Engineer: Which surface of the target does the binder cover?

Analyst: A largely hydrophobic stretch of beta strands, including an exposed strand edge, on an exo-alpha-sialidase sequence from a Chloroflexota bacterium. All structures and outcomes here are computed, and remain unverified by measurement.

Engineer: The target sequence is: MRFGTTYFVTAYGTTPDGGRGYVFRSSDGGATWGYAAGIPDAALSVAFVTASRWLQVIVPGQSLETTGAGKTWHLDASDYSQAAPITPEVVFGDASTGYATVRGSIQRTEDGGAHWIMIHTPGVSQPG

The starting design, a 78-residue minibinder, is: SVESFPLGFTILDEETGKYVSIVATVDVSEYFKDVDLDDPDELLKAFKKSEKKSKKVLKRVREAAEEGKSGVIDITVN

Modelled complex:
């Protein structure tokens, strides 16, 4: 298969008693699905780094990390920071390289989320 | 009872490491209203039933992955 065979669905259920988060997974391109895990923080999105390594970026300076496809989670140190009071959108292009965006700011990691650098700052003057 | 149940799709190509993330707003709460939210088997059964409502979104997710797209694509389906 030239395309990815691993599909994830994150689902966040809102109830009167609070939020719940779930991950469903397919390893056959979406033909069949299984329940993968509960999400430890239903207020945060999940960044899938590899099929088994997932992150929830916490501002400032931490991530919740699993290396067991959601079976267990632990806090991990990260130097990520941002000024905005909203969570970033995080996507990984491979197991090492990912991008976090919020309000037009773009930060990049090249070590799987431990260290981040600013590569684009919104509001910078843009002469023609 | 479930008031809202948005779905987010992510495809990972482990051989190339390419990612497609699709944000979709699909109201599938009707499939979860009588489900034990602490029972993975019931959750999975409800999710499978909800695919009937969201199959256009799933098809578009597969098409994006086949095209090699990456990033977030906003799809709203009622």
């Amino acid at each position: 298969m030239r395309f990815g065979t691993t599909y994830f669905v994150t689902a966040y259920g809102t109830t009167p008693d609070g939020g719940r988060g779930y991950v469903f997974r397919s390893s056959d391109g979406g033909a069949t699905w299984g329940y993968a895990a509960g999400i430890p923080d239903a207020a945060l999105s999940v960044a899938f780094v590899t099929a088994s390594r997932w992150l929830q970026v916490i501002v400032p300076g931490q991530s919740l990390e699993t290396t067991g496809a959601g079976k267990t989670w632990h806090l991990d140190a990260s130097d990520y920071s941002q000024a905005a009071p909203i969570t970033p959108e995080v996507v990984f292009g491979d197991a090492s390289t990912g991008y976090a965006t919020v309000r037009g700011s773009i930060q990049r990691t090249e070590d799987g989320g431990a260290h981040w650098i600013m590569i684009h700052t919104p509001g910078v003057s843009q002469p023609g | 009872s479930v008031e809202s149940f948005p779905l987010g799709f992510t495809i990972l190509d482990e051989e190339t490491g390419k990612y497609v993330s699709i944000v979709a707003t699909v109201d599938v709460s009707e499939y979860f209203k009588d489900v034990d939210l602490d029972d993975p088997d019931e959750l999975l059964k409800a999710f499978k039933k909800s695919e009937k409502k969201s199959k256009k979104v799933l098809k578009r997710v597969r098409e994006a992955a086949e095209e090699g797209k990456s990033g977030v694509i906003d799809i709203t389906v009622n």

How do they fit together?

Analyst: The binder's first strand pairs with the target's backbone from Thr6 to Thr14. Its helix covers target Tyr7, Phe24, Trp33 and Tyr35, and its second strand reaches target Val49 and Phe92.

Engineer: Each mutant builds on the current lead, initially that design. Is Ser4Phe predicted to be the better binder?

Analyst: No, it is predicted worse. Binder Ser4 makes a backbone hydrogen bond with target Thr14. Phenylalanine instead lies against target Ala11, Tyr12, Gly13 and Tyr22, and binder Glu3 leaves target Pro16. The new contacts apparently don't repay the disturbance in this design.

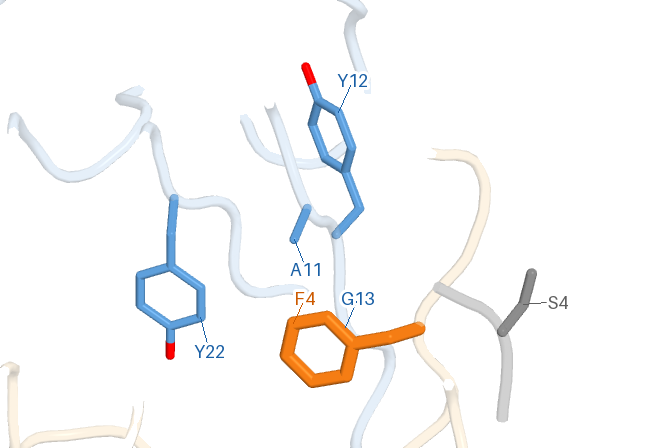
Ser4Phe near target Ala11, Tyr12, Gly13 and Tyr22, with the old binder laid onto the new pose, the old side chain gray, the new one orange and target residues blue. The close-ups each come from a single predicted structure, whose polar contacts are dashed; the discussion ignores those that don't recur across predictions.

Engineer: Suppose I claim that Pro6Ile with Tyr19Asn improves on the current lead. Do you agree?

Analyst: Agreed, it is predicted to bind better, and both substitutions carry forward. Binder Ile6 keeps proline's backbone bond with target Tyr12, and isoleucine generally suits strands. Binder Asn19 trades tyrosine's bond to the target's Val49 backbone for bonds to the backbone of Phe48, Phe92 and Gly93. Either substitution could be responsible.

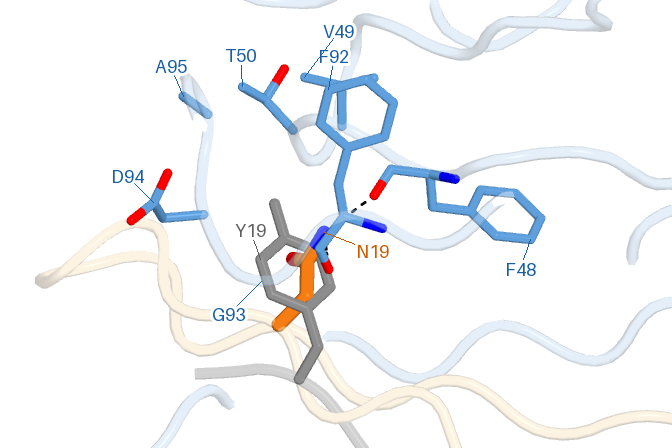
Tyr19Asn among target Phe48, Val49, Phe92 and Gly93.

Engineer: If I introduce Phe47Tyr, does binding go down?

Analyst: No, predicted binding holds steady, so the lead stays. Both rings rest against target Val9, Phe24 and Trp33, and the added hydroxyl finds no target partner. The ring probably does the work.

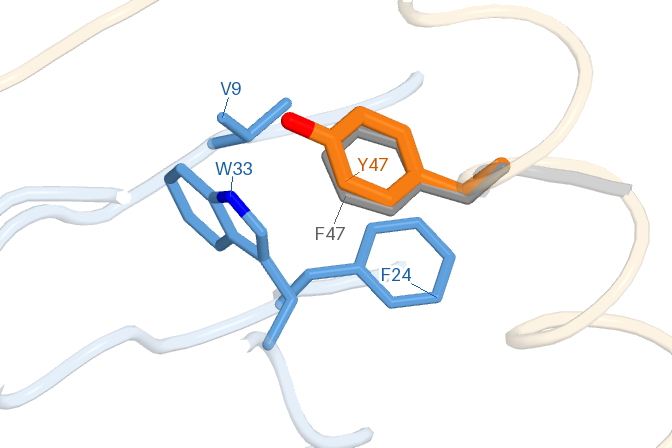
Phe47Tyr beside target Val9, Phe24 and Trp33.

Engineer: Does a mutant with Phe9Tyr and Leu12Ile hold the target more tightly?

Analyst: Seemingly not; its modelled grip stays similar, and neither is kept. Binder residue 9 still meets target Val9. Binder Ile12 preserves the backbone bond with target Thr6 and contact with Phe8 and Ala51, while swapping contact with Thr50 for Thr6. These conservative changes seem to preserve the fit.

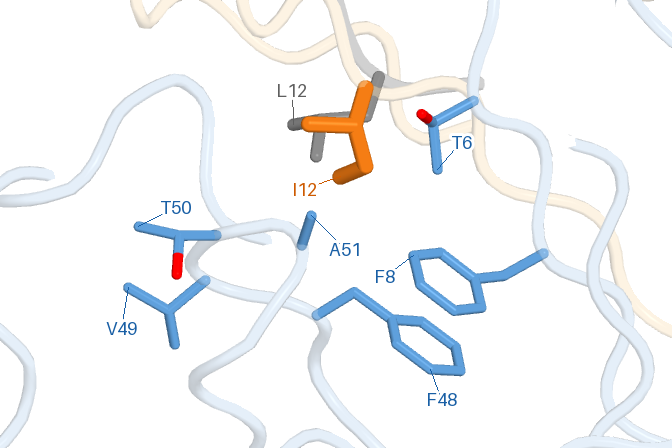
Leu12Ile near target Thr6, Phe8, Thr50 and Ala51.

Engineer: True or false: Asp38Glu would outperform the current lead.

Analyst: False, the two are predicted to tie, so aspartate stays. Binder Asp38 forms a salt bridge with target Arg20, whereas the longer glutamate only grazes it. That bridge may contribute little.

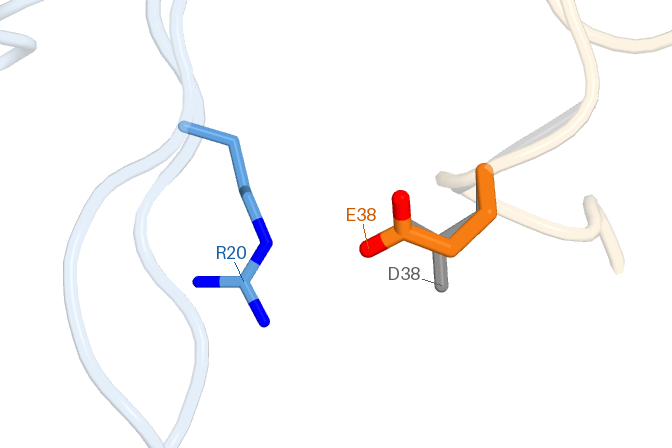
Asp38Glu beside target Arg20.

Engineer: How does Ser1Lys stack up against the current lead?

Analyst: Roughly level in the predictions, and it isn't adopted. Either residue at the binder's tip merely brushes target Thr14, Thr15 and Pro16, so the added charge presumably has little to act on.

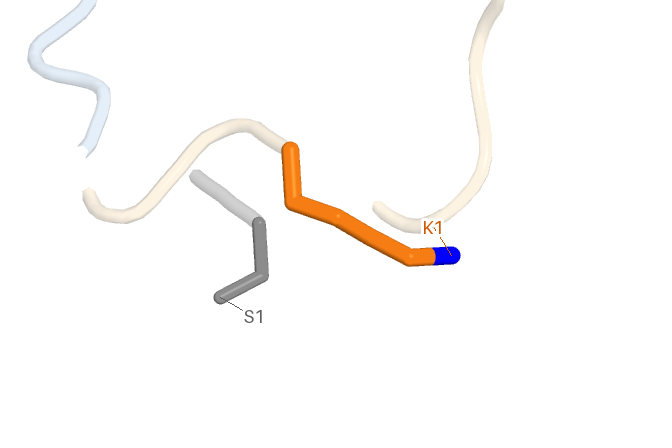
Ser1Lys, with no target residue close enough to be drawn.

Engineer: Is Asn19Glu with Glu66Lys predicted to be the better binder?

Analyst: No, it is predicted comparable, leaving the lead unchanged. Binder Glu19 still bonds to the target backbone at Phe48 and Phe92 but loses Gly93. Binder Lys66 gives up glutamate's contact with target Phe3, and binder Ser21 leaves target Val91. Together these losses appear tolerable.

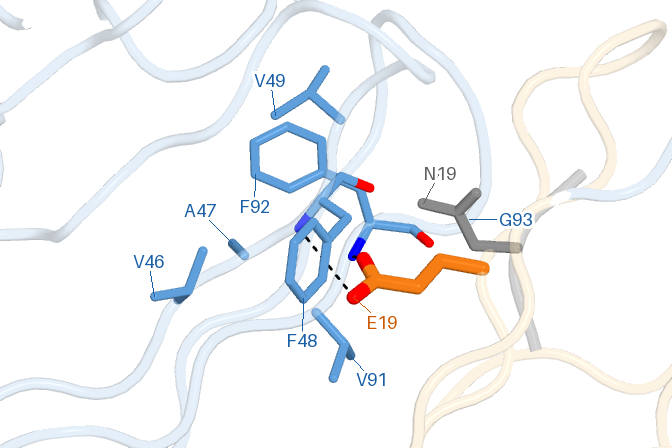
Asn19Glu near target Phe48, Phe92 and Gly93.

Engineer: My next claim is that Leu7Val with Gly17Ala beats the current lead. Agree or disagree?

Analyst: Disagree; it is predicted to bind worse. Binder Leu7 spans target Val9 and Ala11, while the shorter valine reaches only Val9. Binder residue 17 stays at the fringe of target Gly93 and Asp94. Lost hydrophobic cover could explain the drop, but so could replacing a flexible glycine.

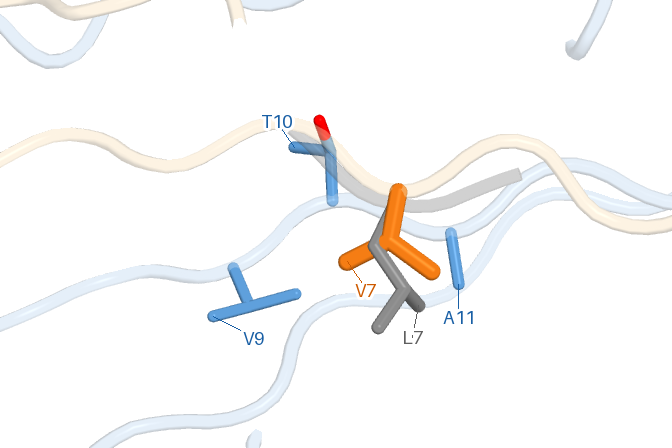
Leu7Val beside target Val9, Thr10 and Ala11.

Engineer: If I introduce Asn19Glu and Arg62Lys together, does binding fall?

Analyst: No, it is expected to hold steady, and neither is retained. Binder Glu19 again keeps the bonds to target Phe48 and Phe92 while losing Gly93. Binder Lys62 preserves arginine's bond to the target's Gly29 backbone and touches Tyr7, though without hydrogen bonding to it. Another long, positive side chain seems an adequate stand-in.

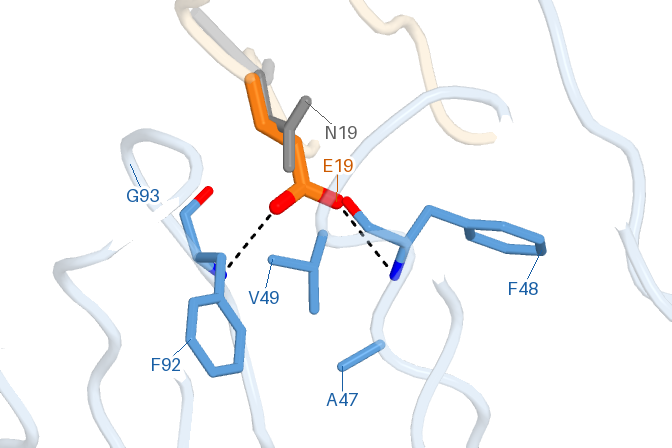
Asn19Glu near target Phe48, Val49, Phe92 and Gly93.

Engineer: Does Glu66Lys alone tighten the hold?

Analyst: Seemingly not; the computed grip stays similar, so glutamate remains. The contact with target Phe3 disappears and lysine finds no lasting replacement, suggesting that this binder position matters little.

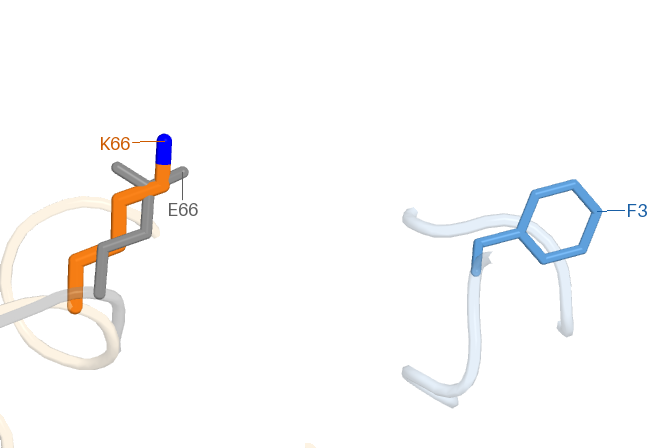
Glu66Lys near target Phe3.

Engineer: True or false: Ser4Phe with Val23Lys would outperform the current lead.

Analyst: True, according to the predictions, and both join the lead. Binder Val23 has no stable target contact, but lysine reaches a salt bridge with target Glu89. Binder Phe4 gives up serine's bonds with target Thr14 and settles against Ala11, Tyr12, Gly13 and Tyr22.

Binder Phe5 now pairs with target Tyr12, and binder Leu7 with target Thr10, suggesting that the strand slips by one residue. Ser4Phe is predicted worse in the starting design, so Lys23 or the earlier substitutions may make the difference.

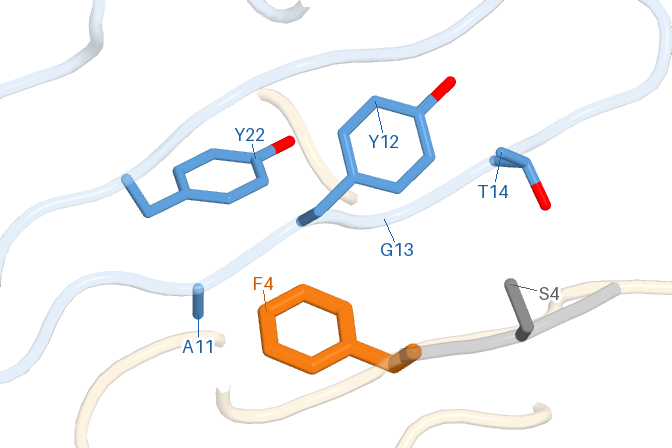
Ser4Phe beside target Ala11, Tyr12, Gly13, Thr14 and Tyr22.

Engineer: How does Pro40Glu compare with the current lead?

Analyst: Ahead of it in predicted binding, so it carries forward. Both residues touch target Tyr35. Elsewhere, binder Phe4 gains contact with target Phe24 while binder Leu43 loses it. The contacts offer no clear explanation, though glutamate is generally comfortable near the start of a helix.

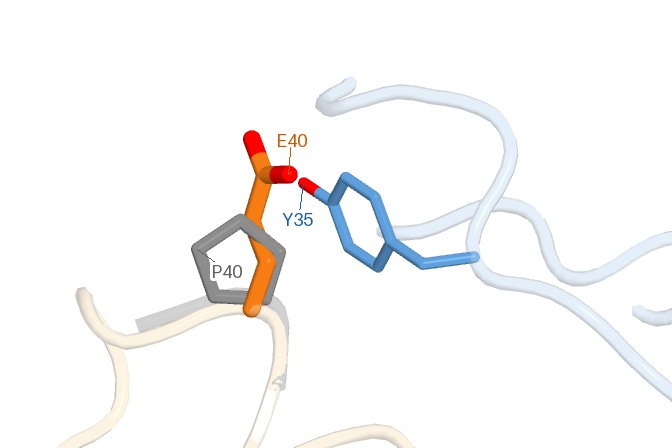
Pro40Glu against target Tyr35.

Engineer: Is Asp13Thr predicted to be the better binder?

Analyst: No, it is predicted worse. Binder Asp13 nestles against target Phe3 and Gly4, while threonine only skims Gly4 and Thr5. Some backbone bonds appear elsewhere, but binder Leu7 loses target Ala11. The branched side chain may fit the target's N-terminal loop less well.

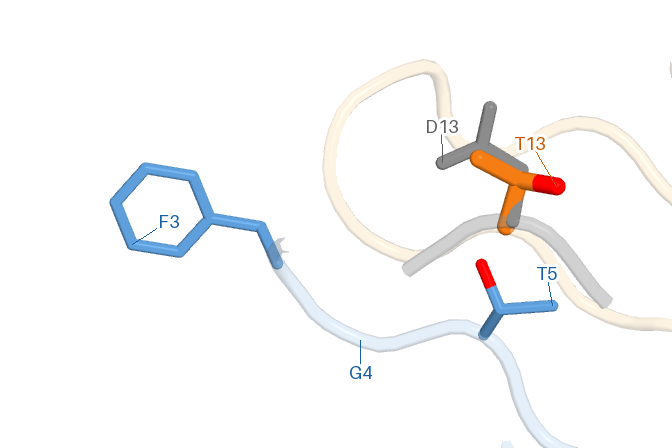
Asp13Thr near target Phe3, Gly4 and Thr5.

Engineer: Say I claim that Asp74Leu improves on the current lead. Would you agree?

Analyst: I would; it is predicted to bind better and becomes the lead. Binder Asp74 touches target Val91, yet leucine has no persistent target contact. Instead, binder Ser21 meets Val91, and binder Lys23 hydrogen bonds to target Ser45 and the Val46 backbone. The benefit is probably indirect, perhaps from freeing those residues or removing a negative charge near target Glu89.

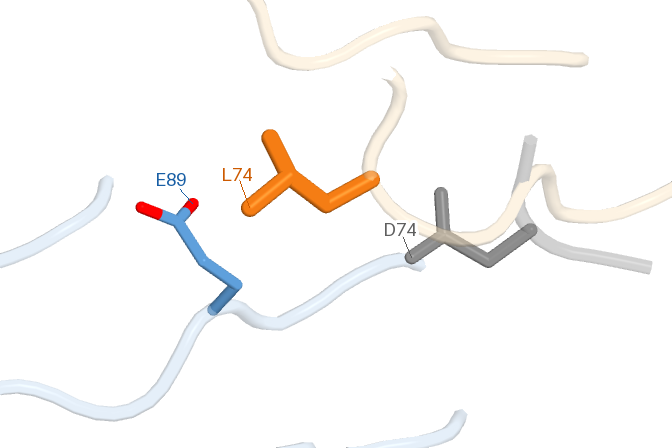
Asp74Leu near target Glu89, with the old binder laid onto the new pose.

Engineer: If I introduce Glu14Ala, does binding go down?

Analyst: Yes, predicted binding drops. Binder Glu14 hydrogen bonds to target Thr6 and touches Ala51, and alanine does neither. Binder Ile11 and Asp13 also lose contacts with the target's N-terminal loop, so the glutamate may anchor this end of the strand.

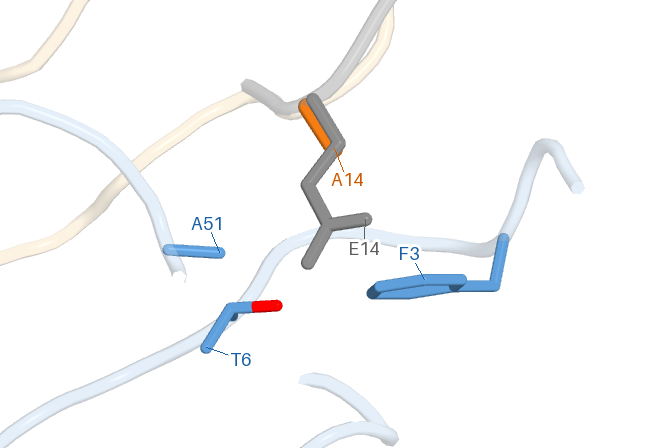
Glu14Ala near target Phe3, Thr6 and Ala51.

Engineer: Does Asn19Trp hold the target more tightly?

Analyst: Seemingly not; its modelled grip loosens greatly. Tryptophan keeps asparagine's bonds to the target backbone at Phe48 and Gly93 and adds contact with Phe48 and Asp94. However, binder Ser21 loses target Val91, and binder Lys23 loses target Ser45. The bulky ring may displace the binder's second strand.

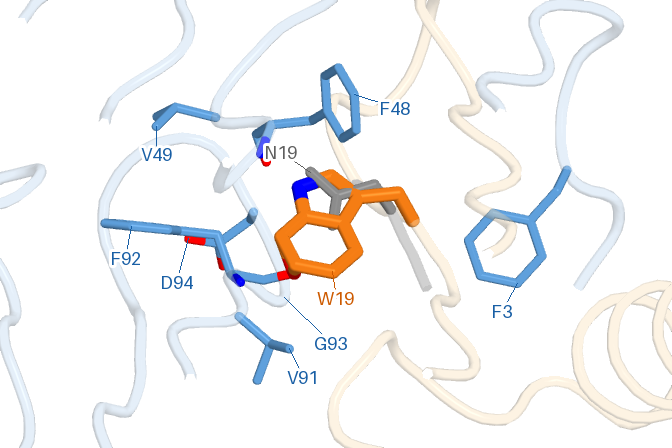
Asn19Trp among target Phe48, Val91, Gly93 and Asp94.

Engineer: True or false: Arg62Leu with Ala65Leu would outperform the current lead.

Analyst: False, it is expected to underperform. Binder Arg62 lies along target Tyr7 and hydrogen bonds to it and the Gly29 backbone, whereas leucine hardly reaches Tyr7. Binder residue 65 touches target Phe3 either way. The lost bonds are a plausible cause, although crowding by Leu65 can't be excluded.

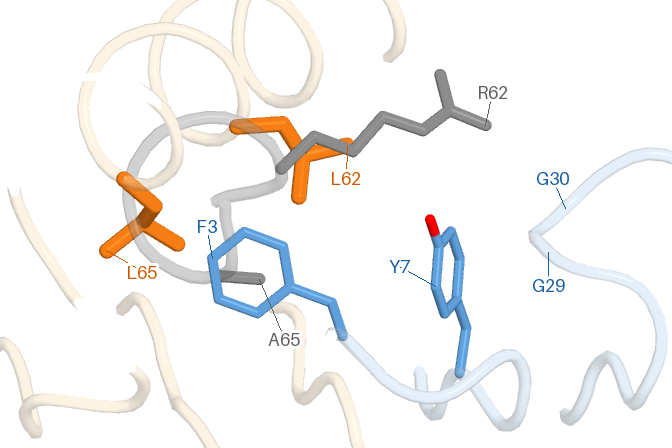
Arg62Leu and Ala65Leu near target Phe3, Tyr7, Gly29 and Gly30.

Engineer: How does Phe4Ser stack up against the current lead?

Analyst: Far behind it in predicted binding. Serine regains the backbone bond with target Thr14 but abandons the ring's contacts with Ala11, Tyr12, Gly13 and Tyr22. Binder Phe5 and Leu7 lose their backbone bonds with target Tyr12 and Thr10, as though the strand slips back. Phe4 is therefore predicted to be valuable in this lead, although it hurts the starting design.

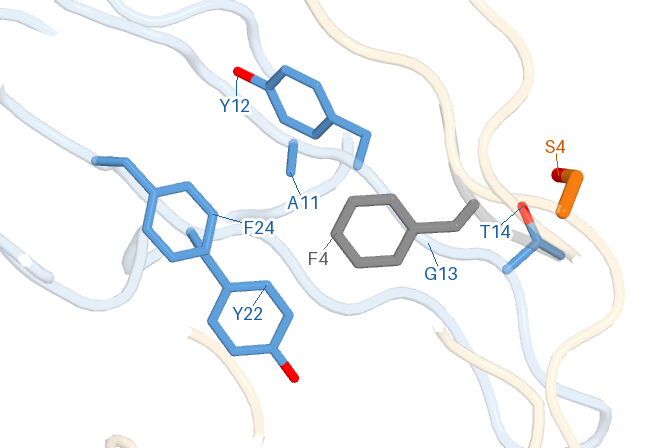
Phe4Ser near target Ala11, Tyr12, Gly13, Thr14 and Tyr22.

Engineer: Which design comes out best overall?

Analyst: The one combining Ser4Phe, Pro6Ile, Tyr19Asn, Val23Lys, Pro40Glu and Asp74Leu. It is predicted to bind far better than the start, with a confidently modelled interface.

Its sequence is: SVEFFILGFTILDEETGKNVSIKATVDVSEYFKDVDLDDEDELLKAFKKSEKKSKKVLKRVREAAEEGKSGVILITVN

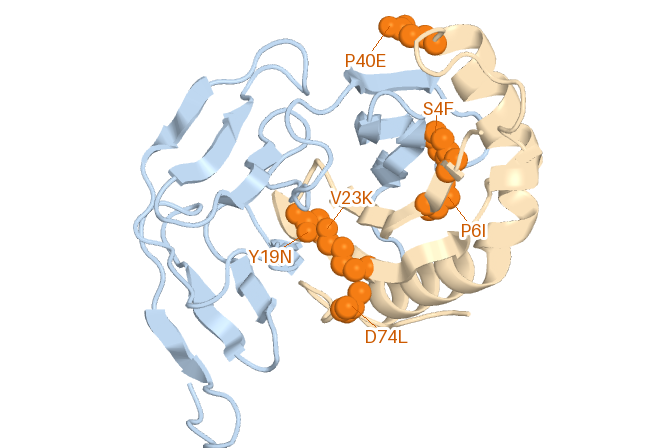
The whole final complex, with the target pale blue, the binder pale orange and side chains that differ from the start as orange spheres.

Engineer: So what does this target want from a binder?

Analyst: The predictions favor a strand paired along target Thr6 to Thr14, with hydrophobic side chains covering the adjacent surface. In the best design, that means binder Phe4 against target Tyr12 and Tyr22, and probably Leu7 reaching target Ala11. On the binder's helix, Leu43, Leu44 and an aromatic ring at 47 cover the patch around target Phe24 and Trp33.

At the margins, they favor polar partners: binder Asp13 by target Phe3, Glu14 bonding to target Thr6, and asparagine or glutamate at 19 bonding to the target's Phe48 backbone. Lysine at 23 and arginine or lysine at 62 also seem suitable, though only paired substitutions support them. Binder Glu40 and Leu74 are favored, probably for indirect reasons.

They disfavor tryptophan at binder position 19, threonine at 13, alanine at 14, and leucines at 62 and 65 together. Once the other favored substitutions are in place, serine at 4 is also one to avoid.